# A nanobody against an anti-sigma factor antagonist

The target is the anti-sigma factor antagonist of Aquamicrobium aerolatum.

Target sequence: MSITFDKTDKALIVGLQGRLDSTNSAAVEKEIFEQLGSDHVVMDVSRLDYISSAGLRVVLVVAKKLQRDGGKFILSGMQPHIRDVFDISGFLSILTTADNRDAALGQL

Starting nanobody, numbered sequentially along the chain: QVQLVESGGGLVQPGGSLRLSCAASGFTGYAGAMGWFRQDPGKEREFVAALELSDGSTAYADSVKGRFTISRDNAKNTLYLQMNNPKPEDTAVYYCARGFFDFDSFRNGEELYWGQGTQVTVSS

This is the structural model for those sequences.
Amino acid sequence: MSITFDKTDKALIVGLQGRLDSTNSAAVEKEIFEQLGSDHVVMDVSRLDYISSAGLRVVLVVAKKLQRDGGKFILSGMQPHIRDVFDISGFLSILTTADNRDAALGQL
Amino acid sequence: QVQLVESGGGLVQPGGSLRLSCAASGFTGYAGAMGWFRQDPGKEREFVAALELSDGSTAYADSVKGRFTISRDNAKNTLYLQMNNPKPEDTAVYYCARGFFDFDSFRNGEELYWGQGTQVTVSS
């Protein structure tokens, strides 16, 4: 599991790689919140291979933080099997999504 | 966008009955639960009842068990709370909620989507 942060003029880009599950979700959440500011957020999951319910909770917590603060949150780059997890859980109905990082930035 | 809209609140006499409705729109998937909380001004929201979307299992707060019944109409995407034999202490704003995780998370009010609420007043 690795996280990258790239501050751009339009948004903070949070990149997730590997597996997001109960063994790492608390640490991932903490690290993301330490980097949050007034920026919009694009969460790029194009290199995420696995997500558990604990991982879905992290995504939701970050998304709700942005909504509460008046910022935009966009989830981008879901691989098909990751998208299926979000779909069956009902998260696609409550999240803004994009096909890739460039598409997400274009929505801002 | 997703929306939860409560209706059916109002004034009811002790020993009467009232049925609350919650129309859900925009939500997809069947993971997690829907249910009801209630709140007096200046207090924290209190769990009332929940229904697991996948299998229809229900849970109730001890204070309402045997008097309130939660149910849903899948065709209308509508959740109900039947309030029988209400007491003055049931007076509160009642909120419909949707959660995506387990019953314990729902019961604790964790990461829920909320409606605007509907007032129920039980005359004393």

All structures and changes in binding described here come from computation, not measurement.

## CDR3 and the target helix bearing R57 and K64

The first mutant, L112N in the binder's CDR3, is predicted to be affinity-neutral. Both leucine and asparagine hydrogen-bond to target K64 through their backbone, which may explain why the side chain can change so much. The starting nanobody remains the template, meaning the best design so far, on which each mutant is built and against which it is judged.

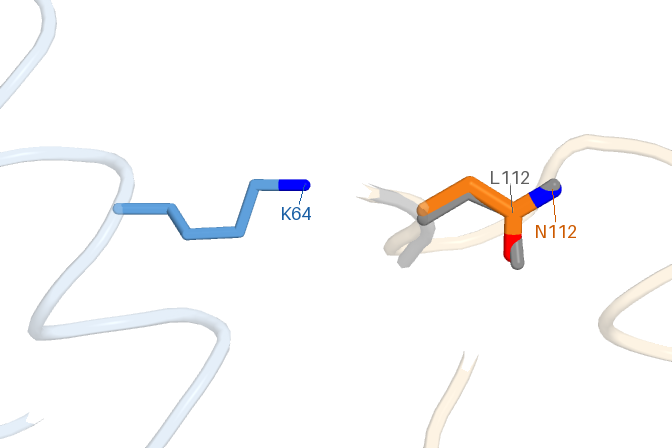
L112N beside target K64, with the old side chain in gray, the new one in orange and the target in blue. These views use one predicted model apiece and draw its polar contacts as dashes; the text goes by what most predictions agree on, which may be fewer bonds.

With F101Y, also in CDR3, predicted affinity is compromised. Tyrosine keeps phenylalanine's contacts with target L56, R57, L60 and F91 and adds a hydrogen bond to the backbone of target R57. That bond may not repay the cost of taking a hydroxyl out of water and into a largely nonpolar site.

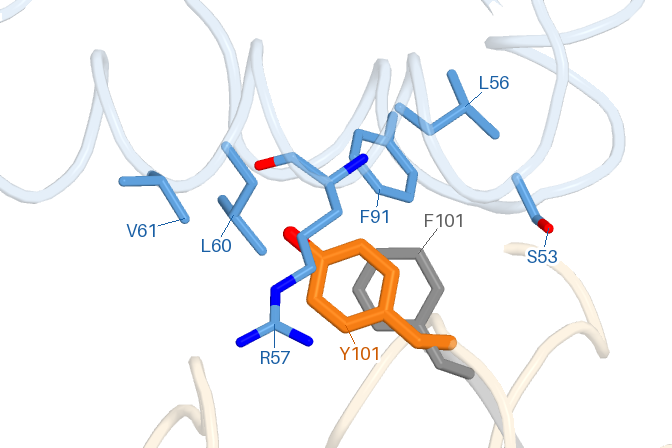
F101Y among target L56, R57, L60 and F91.

## CDR1, CDR3 and the surface around target I94

Combining F27I, F100N and F101Y brings a large predicted loss in binding. In the template, F27 rests against target I94, while F100 covers target G90, F91 and I94. The mutant cannot be placed reliably, so its contacts are unknown. Removing two rings from a hydrophobic patch plausibly adds to the cost of F101Y.

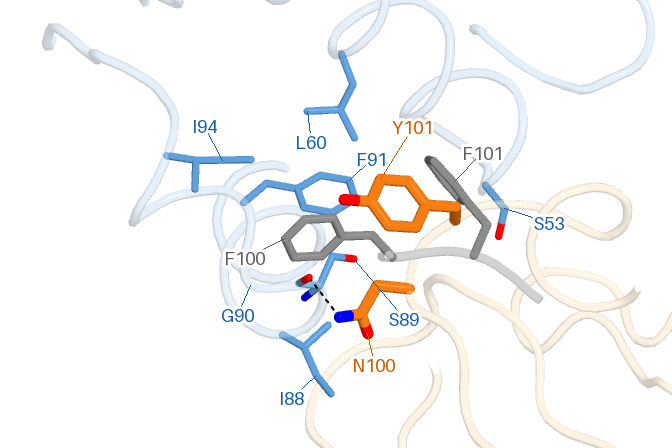
F101Y and F100N with target L60, G90, F91 and I94.

For G29V, F101I and Y113F together, predicted affinity falls sharply, and no dependable binding geometry emerges. Valine adds bulk where G29 grazes target I88 and G90, isoleucine puts a branched chain in place of the ring at 101, and Y113, which meets target L60 and I94, loses its hydroxyl. Any of these could contribute.

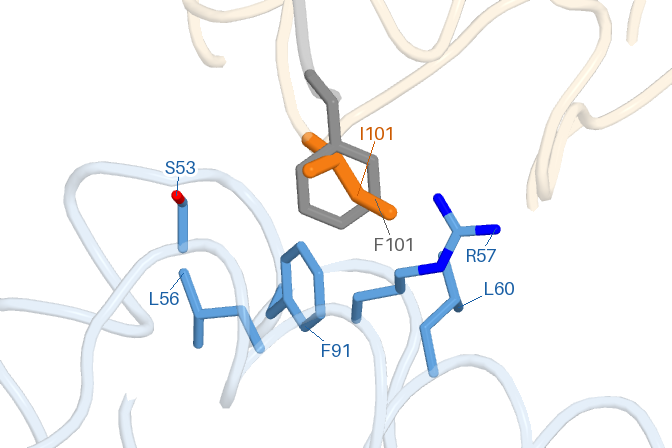
F101I with target L56, R57, L60 and F91.

Put simply, G26D, T28E and Y113S are expected to make the binder stick far less tightly. The complex is too uncertain to read. In the template, G26 skims target S93, and T28 lies against it with a backbone hydrogen bond. Two new negative charges may be awkward there, and serine probably cannot fill the space of the Y113 ring.

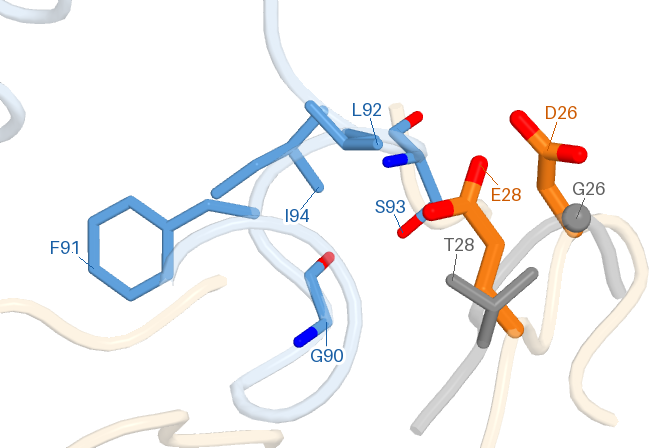
T28E and G26D, laid onto the template's pose, near target L92, S93 and I94.

The mutant carrying Y30F, E52S and D102G is predicted to engage the target about as strongly as the template does. Y30 only brushes target I88, and F30 makes no lasting contact. Positions 52 in CDR2 and 102 in CDR3 have no consistent partner before or after, which fits the neutral result. The template is still the starting nanobody.

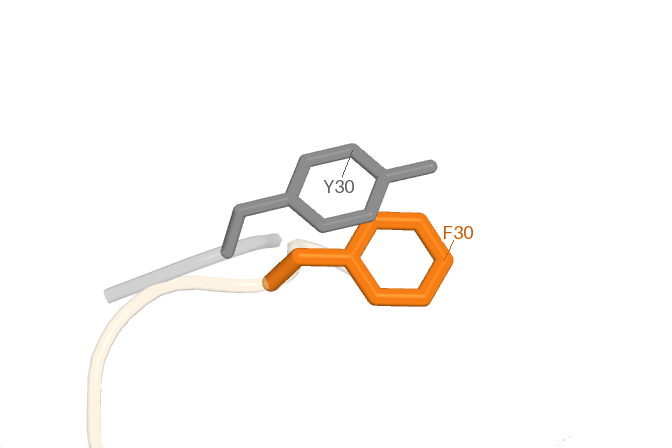
Y30F, with no target residue near enough to be drawn.

## The flanks of the site, near target V61 and I88

The CDR3 replacement E111L is computed to enhance affinity. Glutamate lies against target R57 and V61; leucine keeps both contacts and also reaches target K64. Arginine and lysine have long hydrocarbon stems beneath their charged tips, and together with valine these probably offer a good surface for leucine. A positively charged neighborhood need not call for an acidic partner. This mutant becomes the template.

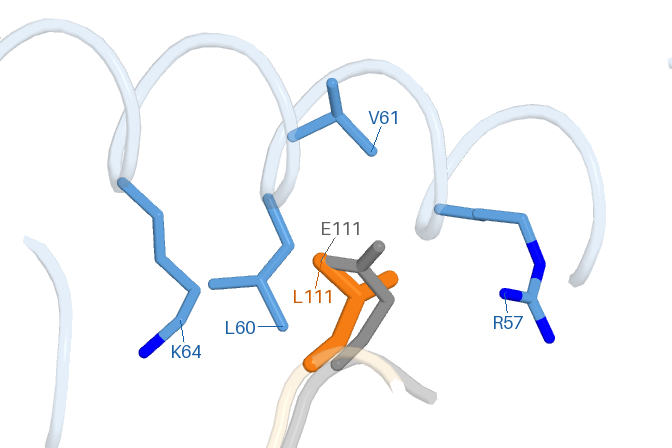
E111L with target R57, L60, V61 and K64.

With G29S, A33V and S105T, predicted affinity is severely compromised. S29 gains a hydrogen bond to the backbone of target I88, position 33 still has no stable partner, and T105 keeps serine's hydrogen bond to target R57. Elsewhere in CDR1, however, F27 leaves target I94, T28 loses its backbone bond to target S93, and A31 leaves target S89. The loop appears to shift, giving up more than it gains.

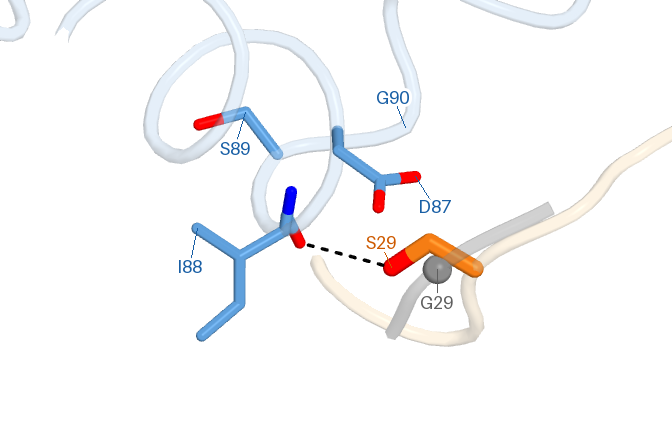
G29S beside target D87, I88, S89 and G90.

The modelled outcome of F27M, Y30N and E110D is a loss. Where F27 sits against target I94, methionine only grazes target S93. N30 forms a backbone-to-backbone hydrogen bond with target I88, and D110 preserves glutamate's salt bridge to target R57. The missing aromatic contact is a likely cause, although this mutant does not isolate it.

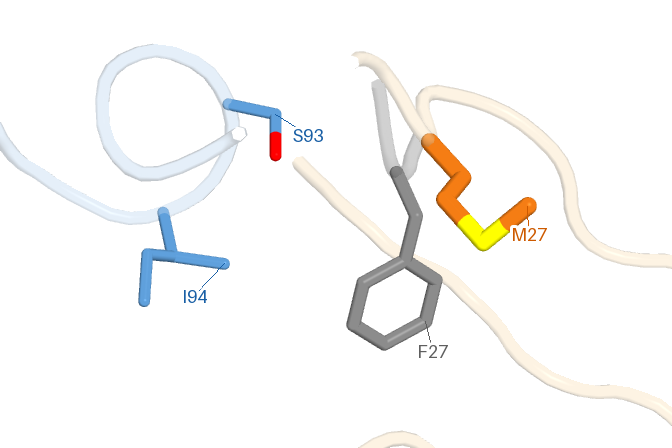
F27M beside target S93 and I94.

For G29S, Y30S and S105G, expected affinity drops far below the template's, and the binder finds no convincing placement. The serines alter the stretch of CDR1 that lightly touches target I88, while glycine removes the hydroxyl from a residue that hydrogen-bonds to target R57. Both mutants containing G29S fare badly, which casts suspicion on it without proving the case.

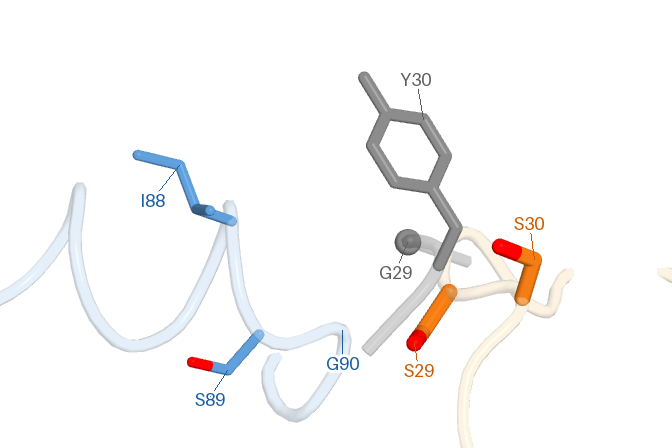
G29S and Y30S near target I88, S89 and G90.

S105T alone is predicted to leave the binder sticking much as before. Threonine retains a hydroxyl and the hydrogen bond to target R57, and its extra methyl group seems harmless. This points to G29S, A33V or the combination as the trouble in the earlier mutant with S105T. The template keeps S105.

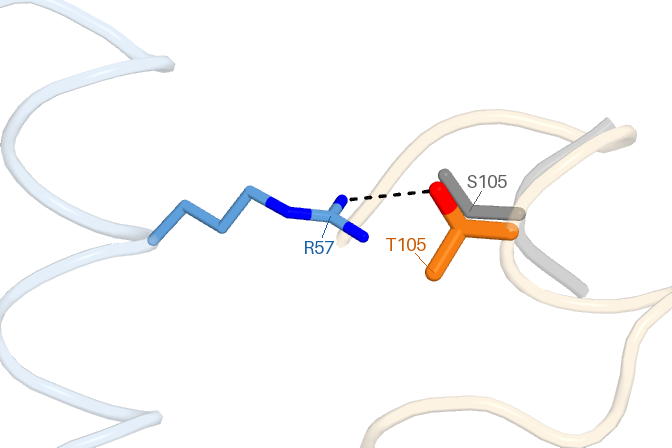
S105T beside target R57.

## The loop backbones facing target K64 and G90

The L112V mutant is modelled as engaging the target less strongly than the template does. The backbone hydrogen bond to target K64 gives way to a glancing contact. Unlike leucine and asparagine, valine branches at its beta carbon, which may push the main chain out of bonding position. A side chain can thus matter even when the backbone makes the contact.

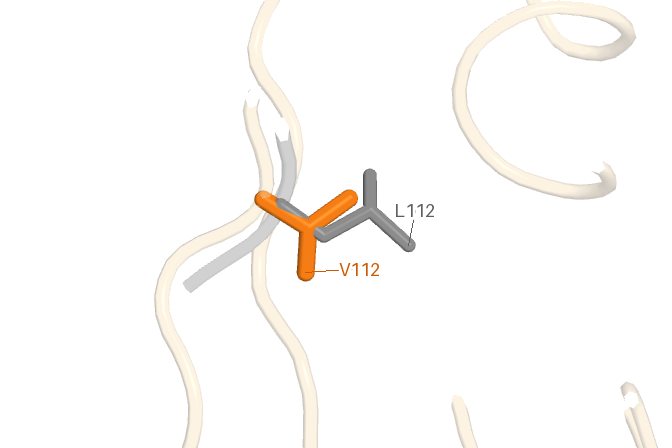
L112V, with no target residue close enough to appear.

G29Y, in CDR1, is predicted to be strongly affinity-reducing. No trustworthy arrangement of the complex results, but here a single replacement is responsible. Although G29 makes only faint contact with target I88 and G90, the loop may need glycine's small size or unusual backbone freedom. That reading also fits the mutants with valine or serine here.

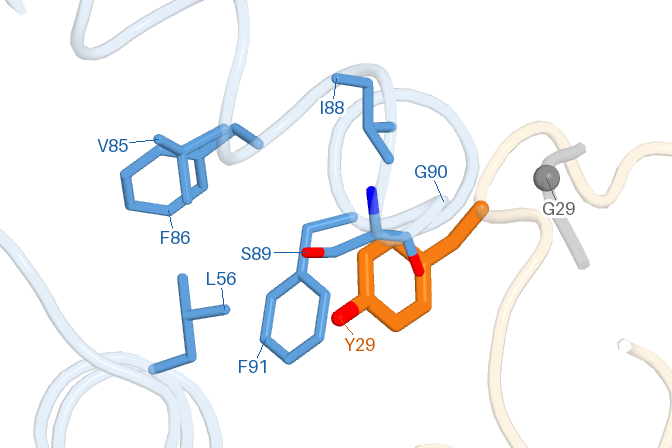
G29Y, laid onto the template's pose, with target I88, S89, G90 and F91.

With F27L, F100L and L112P, computed affinity is heavily compromised, and the binder's position is uncertain. The leucines shrink two side chains that meet target I94. Proline restricts the backbone and removes its amide hydrogen at the position that bonds to target K64. Their separate effects cannot be untangled, and the template still carries only E111L.

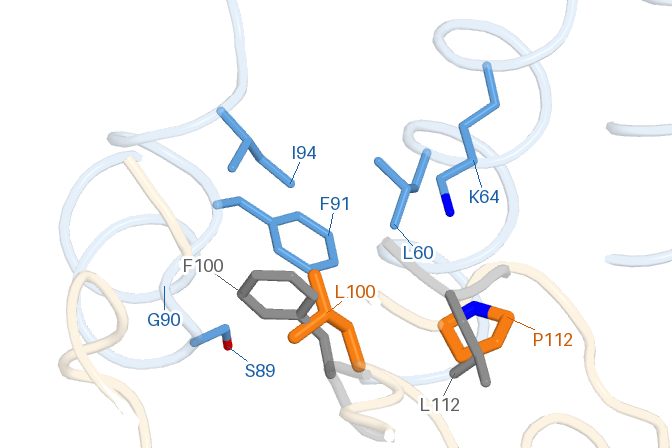
F100L and L112P with target K64, G90, F91 and I94.

## The nonpolar center around target L60, F91 and I94

The predicted outcome of E52L, F101L and S105T is an improvement. L101 keeps target R57, L60 and F91 but loses target L56, T105 still bonds to target R57, and position 52 remains without a regular partner. Meanwhile, Y113 trades target L60 for target K64. Leucine preserves the nonpolar character of position 101, but the contacts do not clearly explain the gain. All three replacements enter the template.

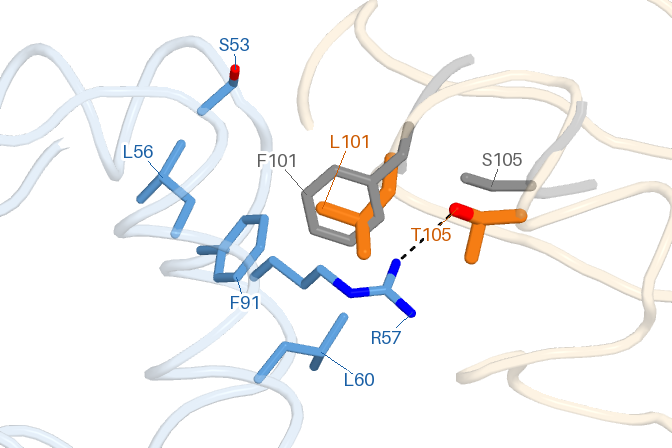
F101L and S105T with target L56, R57, L60 and F91.

For Y113R, at the end of CDR3, predicted affinity falls steeply. Tyrosine lies against target K64 and I94, whereas arginine merely skims target S93 and I94, and the binder sits differently on the target. Losing the ring and introducing a positive charge near a target lysine could both disfavor the former arrangement.

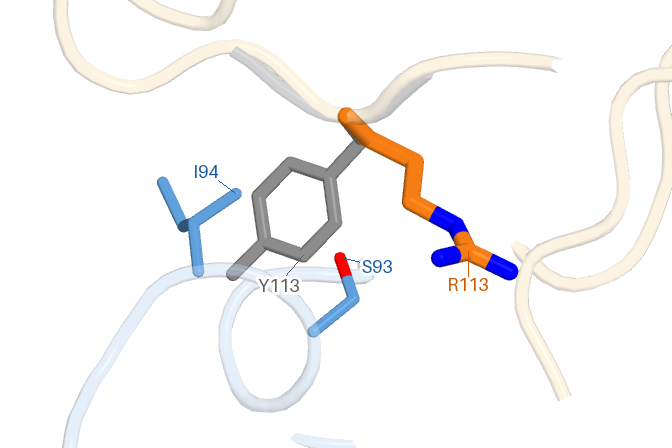
Y113R near target S93 and I94, with the old binder laid onto the new pose.

Together, A31K, F100M and L112N are expected to make the binder stick more tightly. K31 keeps alanine's contact with target S89 and extends to target I88. Flexible, nonpolar M100 covers target G90, F91 and I94 as phenylalanine does, and N112 holds the backbone bond to target K64. Elsewhere, L101 regains target L56, while E110 loses its salt bridge to target R57. L112N is neutral in the starting nanobody, so the gain may come from the other two replacements, but neither is tested alone. All three are kept.

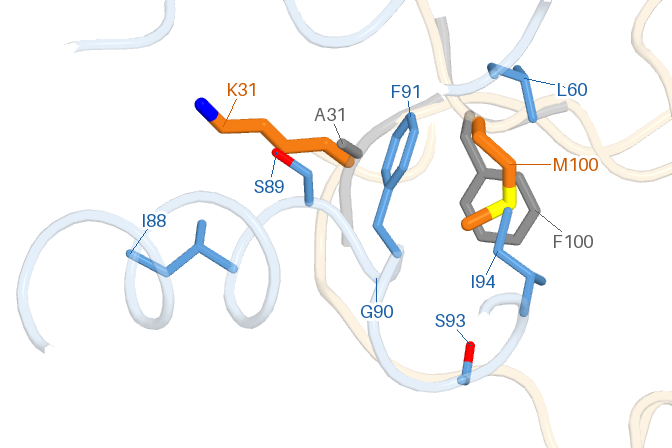
F100M and A31K with target I88, S89, G90, F91 and I94.

## The interface as a whole

This last mutant is the best design overall, with far stronger predicted binding than the starting nanobody and a confidently modelled interface. It carries A31K, E52L, F100M, F101L, S105T, E111L and L112N.

Final sequence: QVQLVESGGGLVQPGGSLRLSCAASGFTGYKGAMGWFRQDPGKEREFVAALLLSDGSTAYADSVKGRFTISRDNAKNTLYLQMNNPKPEDTAVYYCARGMLDFDTFRNGELNYWGQGTQVTVSS

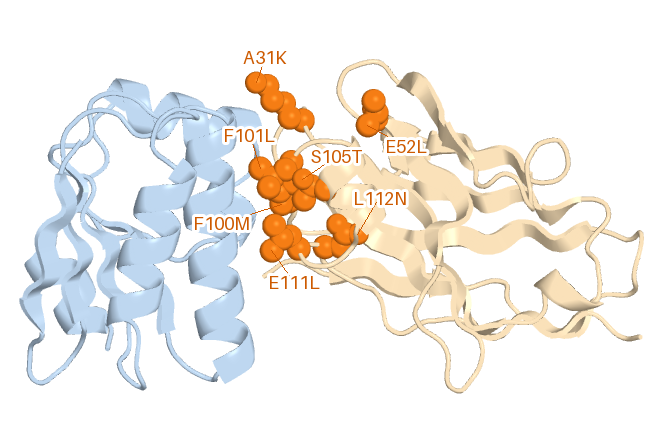
The final complex, with the target in pale blue, the binder in pale orange and the side chains that differ from the start as orange spheres.

The predictions favor a largely nonpolar CDR3 laid across the target's helices. That means methionine or phenylalanine at binder position 100, leucine or phenylalanine at 101, and tyrosine at 113. Leucine at 111, which ends up against target R57, L60, V61 and K64, is the only replacement shown to help by itself. Around this center, serine or threonine at 105 bonds to target R57, and leucine or asparagine at 112 supports the backbone bond to target K64. The salt bridge from binder E110 appears dispensable.

In CDR1, the predictions favor keeping F27 on target I94 alongside framework V2, T28 on target S93, and glycine at 29. Lysine at 31 fits against target I88 and S89. They disfavor tyrosine at 29 or 101, valine at 112 and arginine at 113, and, less certainly, any other side chain at 29 or the loss of the ring at 27. New hydrogen bonds are a poor guide here: the mutants that add one at binder position 29, 30 or 101 are all predicted to bind more weakly.